The target was a plasmid stabilization protein from Sphingobacteriaceae.

Target sequence: MDYGLYFLDEVKSDIREAKDLYKTQKPGLEKRFAQEIKKSILKLQNHPKSYEIRYKNIRSVFTEVFPYAIHFFIDDKLKQVVIIAILHQSRNQNINQDR

Starting nanobody, numbered sequentially along the chain: QVQLQESGGGLVQAGGSLRLSCAASGGTFSNILIGWFRQAPGKEREFVAASNWSDGSTYYADSVRGRFTISRDNAKNTVYLEMNSLKPEDTAVYYCAADQFHLEDSDEESSYDFWGQGTQVTVSS

The two are predicted to dock like this:
């Protein structure tokens, strides 16, 4: 059974911020970033409980090419993966703030 | 994964109307954006309109705003493009496309992962 997917509004800002950074570094790199994010979301959606809990009920998965992590929790009642943040790995330990 | 099939294209006189359909199948449709792009001969493909499947949000290119309406029928897994006040400049192959997560701007062609084969719309003067 596939999990549903829900994104907090802040995630759209996280992605835009990262894409702007990479587009400034090299045109085209932002598109590769977006593709890697989509690939990682598909993987975690299939087996979301296979990823370790990092803090409270929040789990994380690192993207393969870019130094970013996708932070999420599982809502078992609704059978949903709730994506709460997509952040540079240097910010992973700050995710426990108000998100 | 997601498969898209367009229909409804054809020849129409300037000032006329036409409705395109995009039937979607396969895959899981959570937060999917389904949109229309068009490509006239010798020109780059351009965004026309899009609708987010889950919340019904709609987006339009300036060139079609007020003339075209995008809508959806969730029971039929189909997105419609109602084209009114058609002009010869609207002549193009129209493509249905899907962005499976809608994490980007709706008019960003590179964010659309799946594409239909296209349907020809010809507007005669």
């Amino acid at each position: 059974m596939d999990y549903g997917l829900y994104f907090l509004d802040e995630v759209k800002s996280d992605i835009r911020e990262a894409k702007d950074l990479y587009k400034t570094q090299k045109p085209g790199l932002e598109k590769r970033f977006a593709q890697e994010i989509k690939k990682s979301i598909l993987k975690l959606q299939n087996h979301p409980k296979s990823y370790e809990i990092r803090y409270k009920n929040i789990r994380s998965v690192f993207t393969e090419v870019f130094p970013y992590a996708i932070h999420f929790f599982i809502d078992d009642k609704l059978k949903q993966v709730v994506i709460i943040a997509i952040l540079h790995q240097s910010r992973n330990q700050n995710i426990n703030q108000d998100r | 994964q997601v498969q898209l099939q367009e229909s409804g294209g054809g020849l129409v006189q300037a000032g006329g109307s036409l409705r395109l359909s995009c039937a979607a199948s396969g895959g899981t449709f959570s937060n999917i954006l389904i949109g229309w792009f068009r490509q006239a001969p010798g020109k780059e493909r351009e965004f026309v309109a899009a609708s987010n499947w889950s919340d019904g949000s709609t987006y339009y290119a300036d060139s079609v705003r007020g003339r075209f309406t995008i809508s959806r029928d969730n029971a039929k897994n189909t997105v419609y493009l109602e084209m009114n006040s058609l002009k010869p400049e609207d002549t193009a192959v129209y493509y249905c496309a899907a962005d499976q997560f809608h994490l980007e701007d709706s008019d960003e062609e590179s964010s659309y992962d799946f594409w239909g084969q296209g349907t020809q719309v010809t507007v005669s003067s």

Every structure and binding outcome here is a computational prediction, and none comes from an experiment.

The first mutant combined L103P and D113T in the binder's CDR3 loop. Leu103 had rested against the target's Phe7 and Ile15, while Asp113 formed a salt bridge with its Lys38. The predicted verdict was destabilizing for binding. The mutant could not be placed reliably on the target, but proline restricts the backbone and threonine carries no charge, so either change could have been costly.

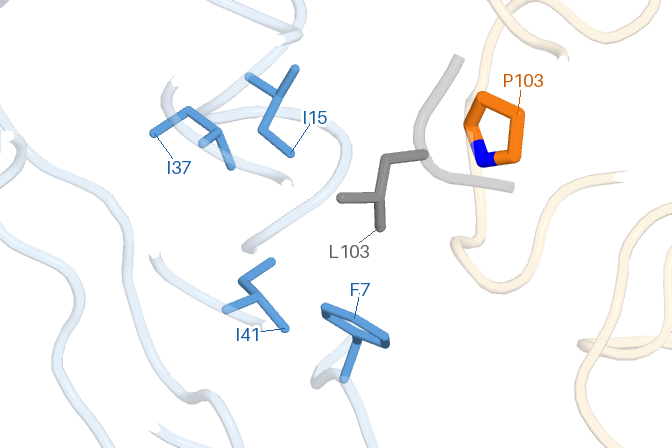
L103P laid onto the earlier pose near the target's Phe7, Ile15, Ile37 and Ile41, with the old side chain gray, the new one orange and target residues blue. Dashes in these pictures mark polar contacts in a single prediction; a bond that most other predictions lack is treated as absent in the text.

Next came T28R and D113E. Thr28, in CDR1, had no consistent contact with the target, and Asp113 paired with target Lys38. The modelling suggested essentially unchanged binding, so the starting design stayed. The pose was uncertain, though glutamate would at least have preserved the negative charge near the lysine.

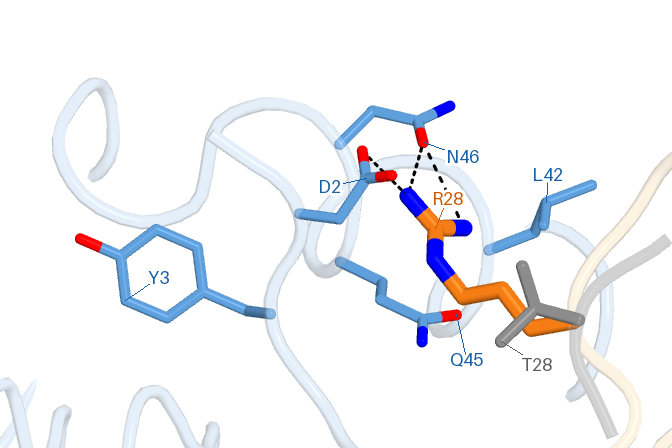
T28R with the target's Asp2, Tyr3, Leu42, Gln45 and Asn46.

T28V was then paired with S111P, at a CDR3 serine whose backbone hydrogen-bonded to target Lys38. With these in place, the binder was predicted to roughly match the starting design, and neither was kept. No dependable pose showed whether the hydrogen bond survived.

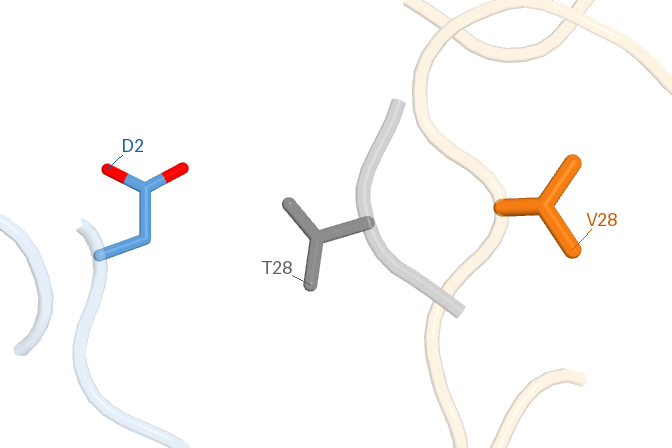
T28V laid onto the earlier pose beside the target's Asp2.

N31M and F101E followed. Asn31 in CDR1 only grazed target Phe7, whereas Phe101 in CDR3 lay against the target's Leu5, Phe7, Lys38, Ile41 and Leu42. Judged against the starting design, the pair gave diminished predicted binding. The pose was unresolved, but the likelier culprit was Glu101, since burying a charge among hydrophobic side chains is expensive.

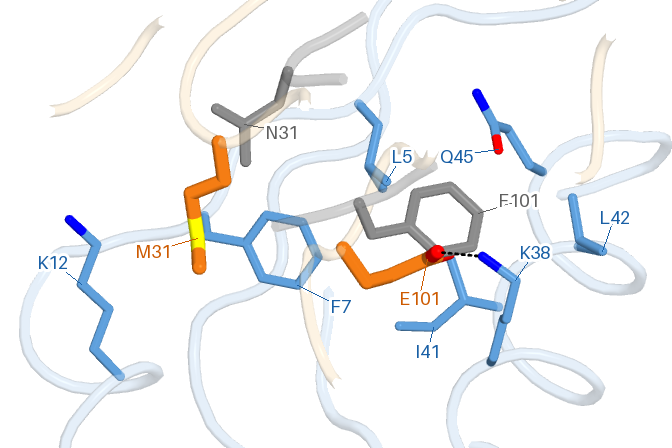
F101E and N31M with target residues including Leu5, Phe7, Lys38, Ile41 and Leu42.

Another mutant combined S54T, at a CDR2 position with no lasting target contact, and F101V, which shrank the side chain on that same hydrophobic patch. This pair was computed to be stabilizing for binding and became the best design so far. Thr54 stayed off the target. Val101 gave up Leu5 but kept Phe7, Lys38, Ile41 and Leu42, and the binder's Ser30 gained contact with target Tyr6 and a hydrogen bond to the backbone of Phe7. The compact valine may have let CDR1 settle against that strand, although a contribution from S54T could not be excluded.

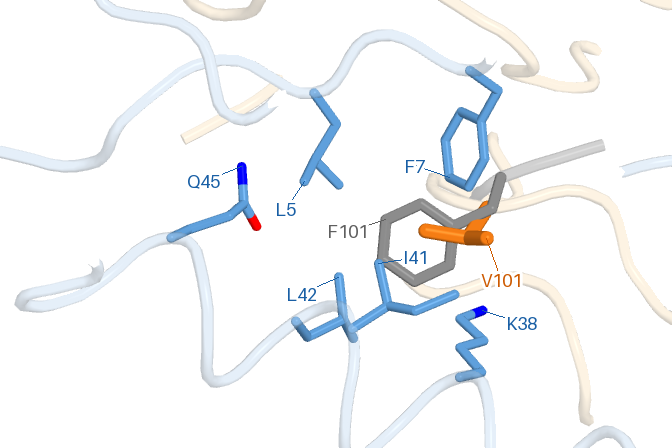
F101V with the target's Leu5, Phe7, Lys38, Ile41, Leu42 and Gln45.

On that background came L33G and L103F. Leu33 in CDR1 did not engage the target. Leu103 now touched the target's Ile15, Ile37 and Lys38, with its backbone hydrogen-bonded to Lys19. The prediction pointed to better binding, and both changes were carried forward.

Gly33 also stayed clear of the target, while Phe103 kept the backbone bond and nestled among Phe7, Ile15, Ile37, Ile41 and Ile86. The binder's Glu104 gained a salt bridge to Lys19 and contact with Lys31, though its Asp55 lost a salt bridge to Lys12. The ring probably filled this hydrophobic pocket between helices and strands more fully than leucine, but its effect was not separated from that of L33G.

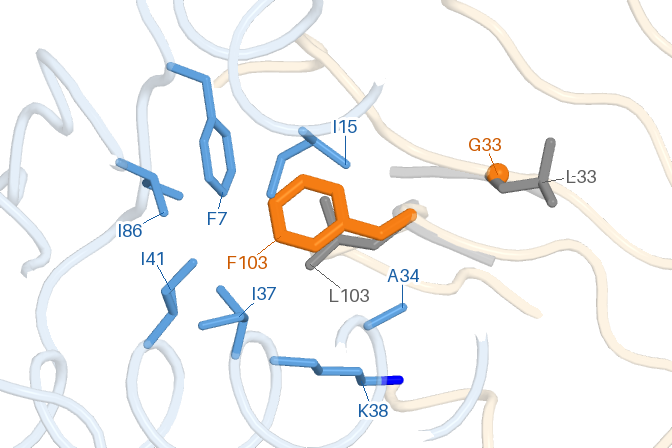
L103F and L33G with target residues including Phe7, Ile15, Ile37, Ile41 and Ile86.

F103L and E104M then altered both the ring in that pocket and the neighboring glutamate, which met target Lys19 and Lys31. With them, the binder was expected to underperform the best design so far. Leu103 touched Ile15, Ala34, Ile37 and Lys38 but did not reach Phe7, Ile41 or Ile86, and Met104 lay against Ala34 and Gln35 with no salt bridge. The binder's Trp53 picked up Phe7, while Ser30 lost its hydrogen bond. An emptier pocket and a missing charge pair plausibly shared the blame.

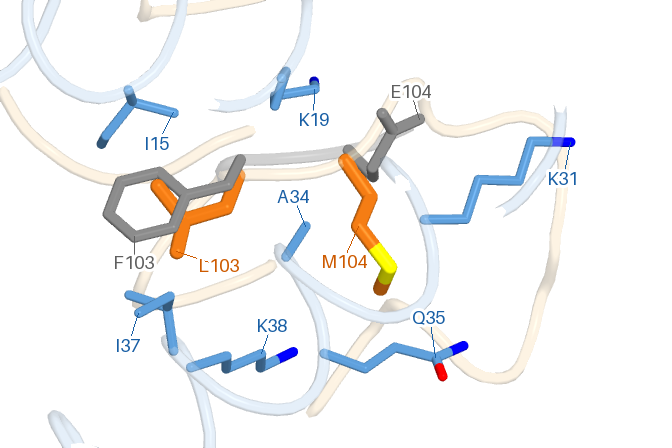
F103L and E104M with target residues including Ile15, Lys19, Lys31, Ala34 and Gln35.

S30Y and N31Y put aromatic rings into CDR1, where Ser30 hydrogen-bonded to the backbone of target Phe7 and Asn31 leaned on the same residue. Relative to the best design so far, predicted binding declined. Tyr30 spread over Leu5, Tyr6 and Phe7 without the hydrogen bond, and Tyr31 found no stable partner. The binder's Ile32 and Trp53 gained Phe7, but Val101 lost it, and Gln100 let go of Leu42 and Gln45. The added bulk seemed to buy CDR1 packing at the expense of CDR3.

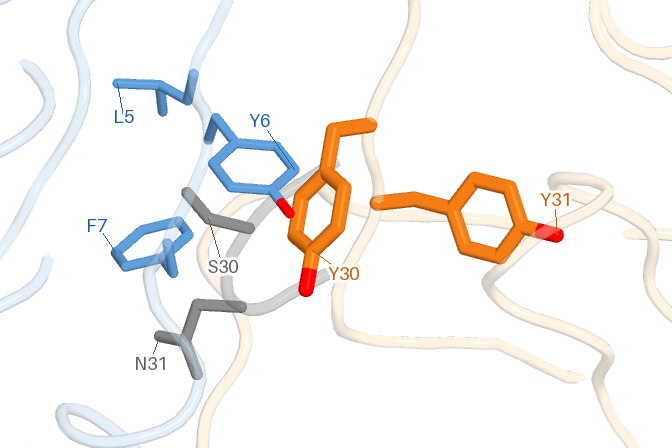
S30Y and N31Y near the target's Leu5, Tyr6 and Phe7, with the old binder laid onto the new pose.

V101D and F103M replaced the valine touching the target's Phe7, Lys38, Ile41 and Leu42, along with the phenylalanine in the adjacent pocket. The computed effect was strongly destabilizing for binding. No trustworthy pose emerged. Aspartate probably suited the oily patch poorly, like glutamate before it, and flexible methionine may have been a weak substitute for a rigid ring.

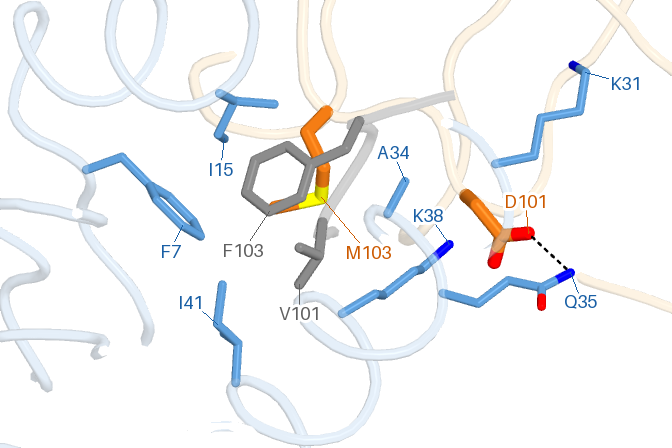
F103M and V101D with target residues including Phe7, Ile15, Lys38 and Ile41.

S30G was tried with F103L, removing the serine that bonded to target Phe7 and the ring that reached Phe7, Ile41 and Ile86. The calculation suggested poorer binding. Gly30 merely brushed Lys12, and Leu103 again settled by Ile15, Ala34, Ile37 and Lys38. Seeing the same retreat with a different partner change supported the idea that leucine underfilled the pocket, though the lost hydrogen bond could also have mattered.

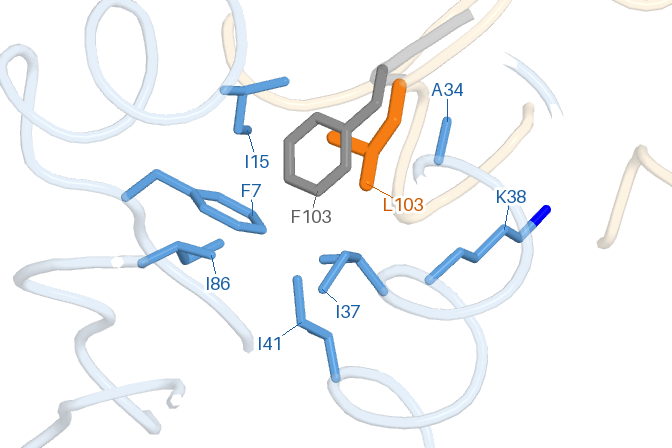
F103L with target residues including Phe7, Ile15, Ala34, Ile37, Ile41 and Ile86.

V101L and F103M kept both positions hydrophobic, lengthening the side chain by target Ile41 and Leu42 and replacing the ring by Ile15 and Ile86. This binder was predicted to fall far short of the best design so far. Its pose was unreliable. F103M was shared with the aspartate mutant and might explain both declines, so leucine at 101 could not be judged on its own.

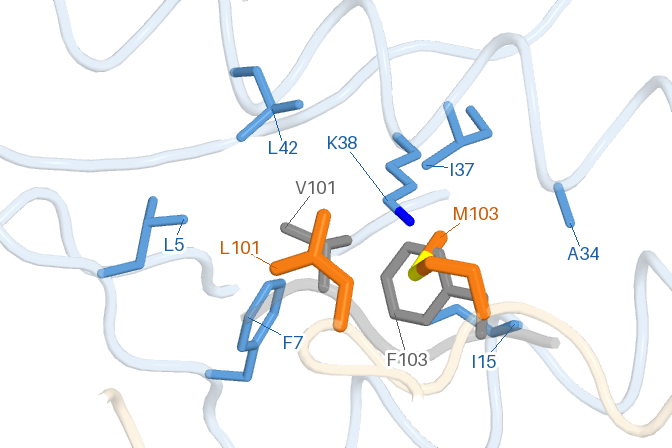
F103M and V101L with target residues including Leu5, Phe7, Ile15, Ile37 and Leu42.

Q100W and D113Q came next, both in CDR3. Gln100 sat against the target's Leu5 and Leu42 and hydrogen-bonded to Gln45, while Asp113 by now only skimmed Lys38 and Leu42. Against the best design so far, modelled binding was greatly diminished. There was no firm pose to inspect. Tryptophan may have been too bulky to stand in for Gln100, and glutamine at 113 removed a negative charge near the lysine.

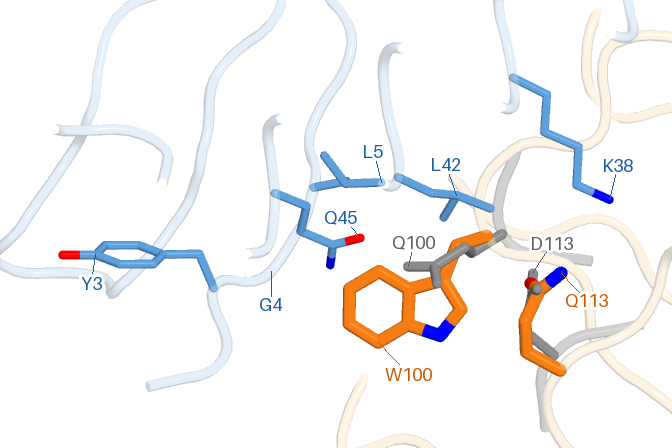
Q100W and D113Q with target residues including Leu5, Lys38, Leu42 and Gln45.

N31S shortened the asparagine resting on target Phe7, and F103Y added a hydroxyl to the ring in the isoleucine-lined pocket. Together they were predicted to destabilize binding severely. The placement was uncertain, but such a pocket would offer a buried hydroxyl little to bond with, and serine may have loosened the contact with Phe7.

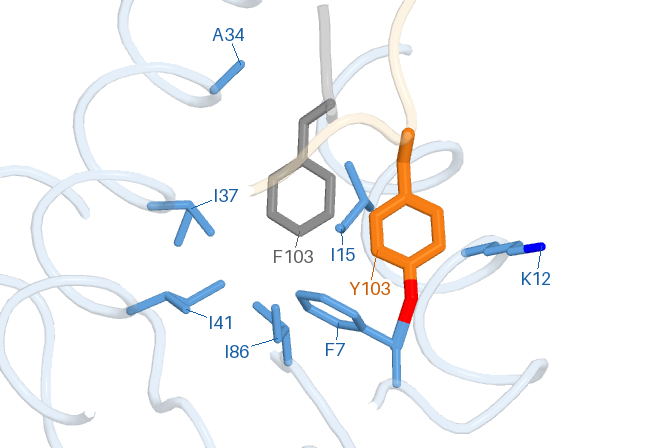
F103Y with target residues including Phe7, Ile15, Ile37, Ile41 and Ile86.

S111N and D113E altered the CDR3 residues around target Lys38, which Ser111 held through its backbone and Asp113 touched only lightly. The model suggested better binding, and this mutant became the best design so far.

Asn111 kept the backbone hydrogen bond and added one from its side chain, while Glu113 formed a salt bridge with the lysine. Glutamate's extra carbon probably supplied reach that aspartate lacked in this pose. D113E had brought no clear gain alongside T28R, when Asp113 still made the bridge itself, so any benefit may have depended on the background or on Asn111.

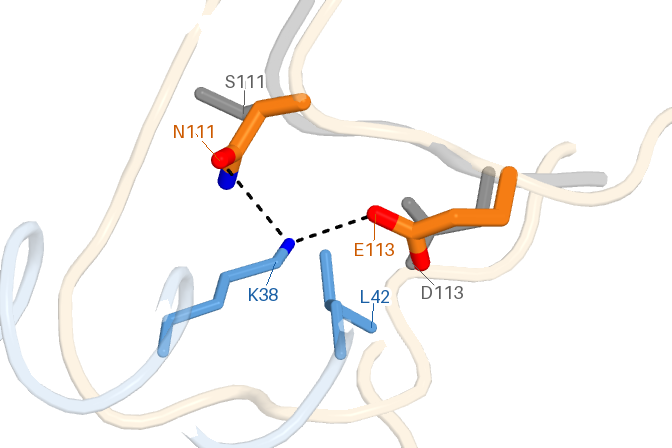
D113E and S111N with the target's Lys38 and Leu42.

From there, N31R replaced the asparagine against target Phe7, and D99E lengthened a CDR3 aspartate that also formed a salt bridge with Lys38. With these changes, the binder was expected to trail the best design so far by a wide margin. No convincing pose was found. Arginine may have crowded the strand, and a longer acid could have overshot a lysine that Asp99 already reached.

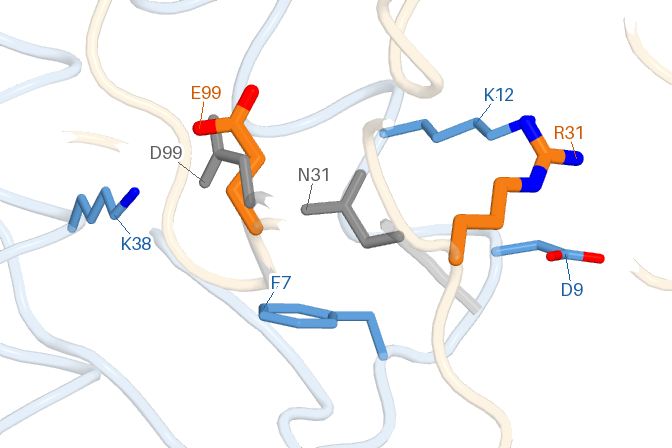
N31R and D99E laid onto the earlier pose near the target's Phe7, Asp9, Lys12 and Lys38.

H102E and S110D placed acids at CDR3 positions that had no persistent target contact. Compared with the best design so far, predicted binding fell sharply. Neither new residue engaged the target, yet the binder's Ser30 lost its hydrogen bond and Glu104 left Lys19 and Lys31 for Ala34. Asn31 gained Tyr6, and Trp53 gained Phe7. The cause looked indirect, perhaps repulsion that reshaped an already acidic loop.

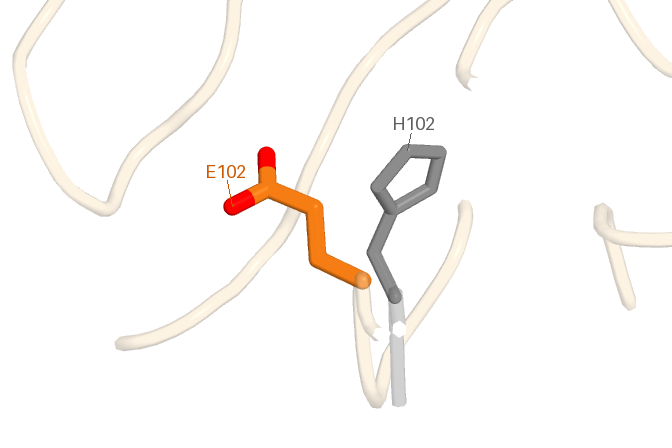
H102E, with no target residue close enough to be drawn.

D99E and S110D were also tried together, changing the aspartate paired with target Lys38 and the serine that stood away from the target. The predicted verdict was strongly destabilizing for binding. The pose remained in doubt. Each change had appeared in another steep decline, which cast suspicion on both without isolating either.

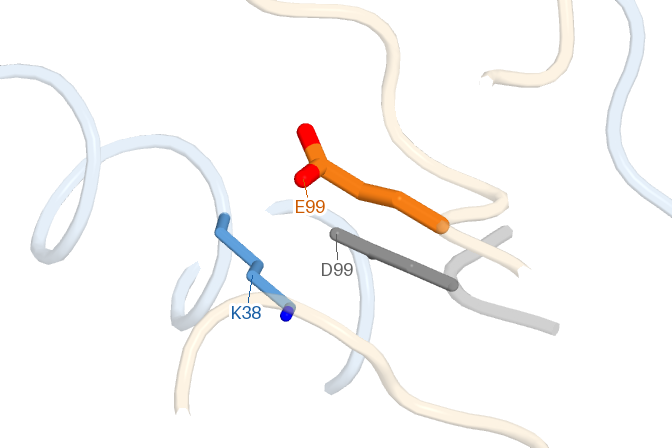
D99E with the target's Lys38.

N31R was paired with I32L in CDR1, where Asn31 touched target Phe7 and Ile32 had no regular contact. The computation indicated much poorer binding. Without a reliable pose the cause was unclear, though arginine's length and positive charge may have fitted badly near Phe7 and Lys12, and leucine could have disturbed the loop's shape.

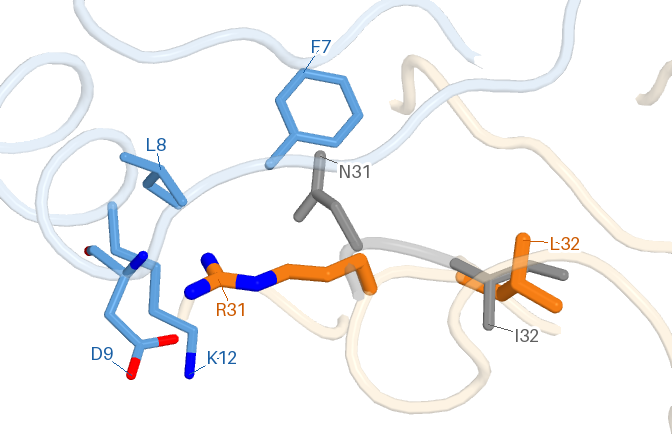
N31R and I32L laid onto the earlier pose near the target's Phe7, Leu8, Asp9 and Lys12.

The best design overall carried L33G, S54T, F101V, L103F, S111N and D113E. It was predicted to bind far better than the starting nanobody, with moderate confidence in the modelled interface.

Final sequence: QVQLQESGGGLVQAGGSLRLSCAASGGTFSNIGIGWFRQAPGKEREFVAASNWTDGSTYYADSVRGRFTISRDNAKNTVYLEMNSLKPEDTAVYYCAADQVHFEDSDEESNYEFWGQGTQVTVSS

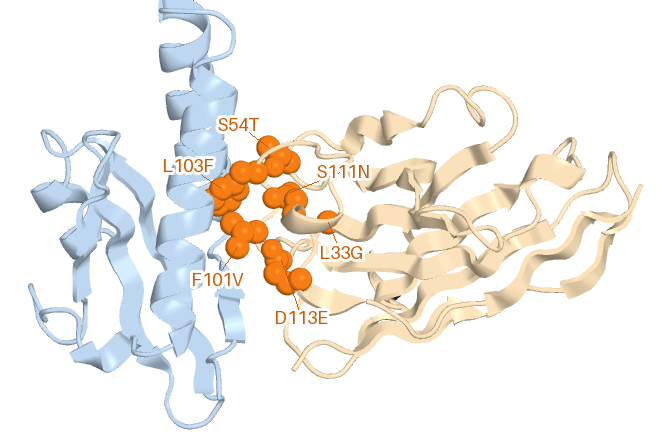
The whole final complex, with the target pale blue, the binder pale orange and the side chains that differ from the start as orange spheres.

For this target, the predictions favored a hydrophobic CDR3 center with well-placed polar groups around it. At binder position 103 they preferred phenylalanine, filling the pocket of target Phe7, Ile15, Ile37, Ile41 and Ile86, and at 101 a compact valine against Phe7, Lys38 and Ile41. The target's Lys38 was best served by the binder's Asp99, Asn111 and Glu113, and its Lys19 by Glu104 and the backbone of Phe103. Binder Gln100 covered Leu5 and Leu42 while hydrogen-bonding to Gln45.

Along the target's strands, the favored CDR1 residues were small and polar: Thr28 touching Tyr6 and bonding to Gln80, Ser30 bonding to the backbone of Phe7, and Asn31 resting on Phe7. In CDR2, Trp53 lay against target Lys12.

Since changes always came in pairs, the warnings are inferences. The predictions disfavored acids at 101, giving up the phenylalanine at 103, bulky residues at 30, 31 or 100, and lengthening Asp99. Despite the target's many lysines, they also disfavored extra acids at 102 and 110. Negative charge appeared useful where it could meet a particular lysine at the right distance.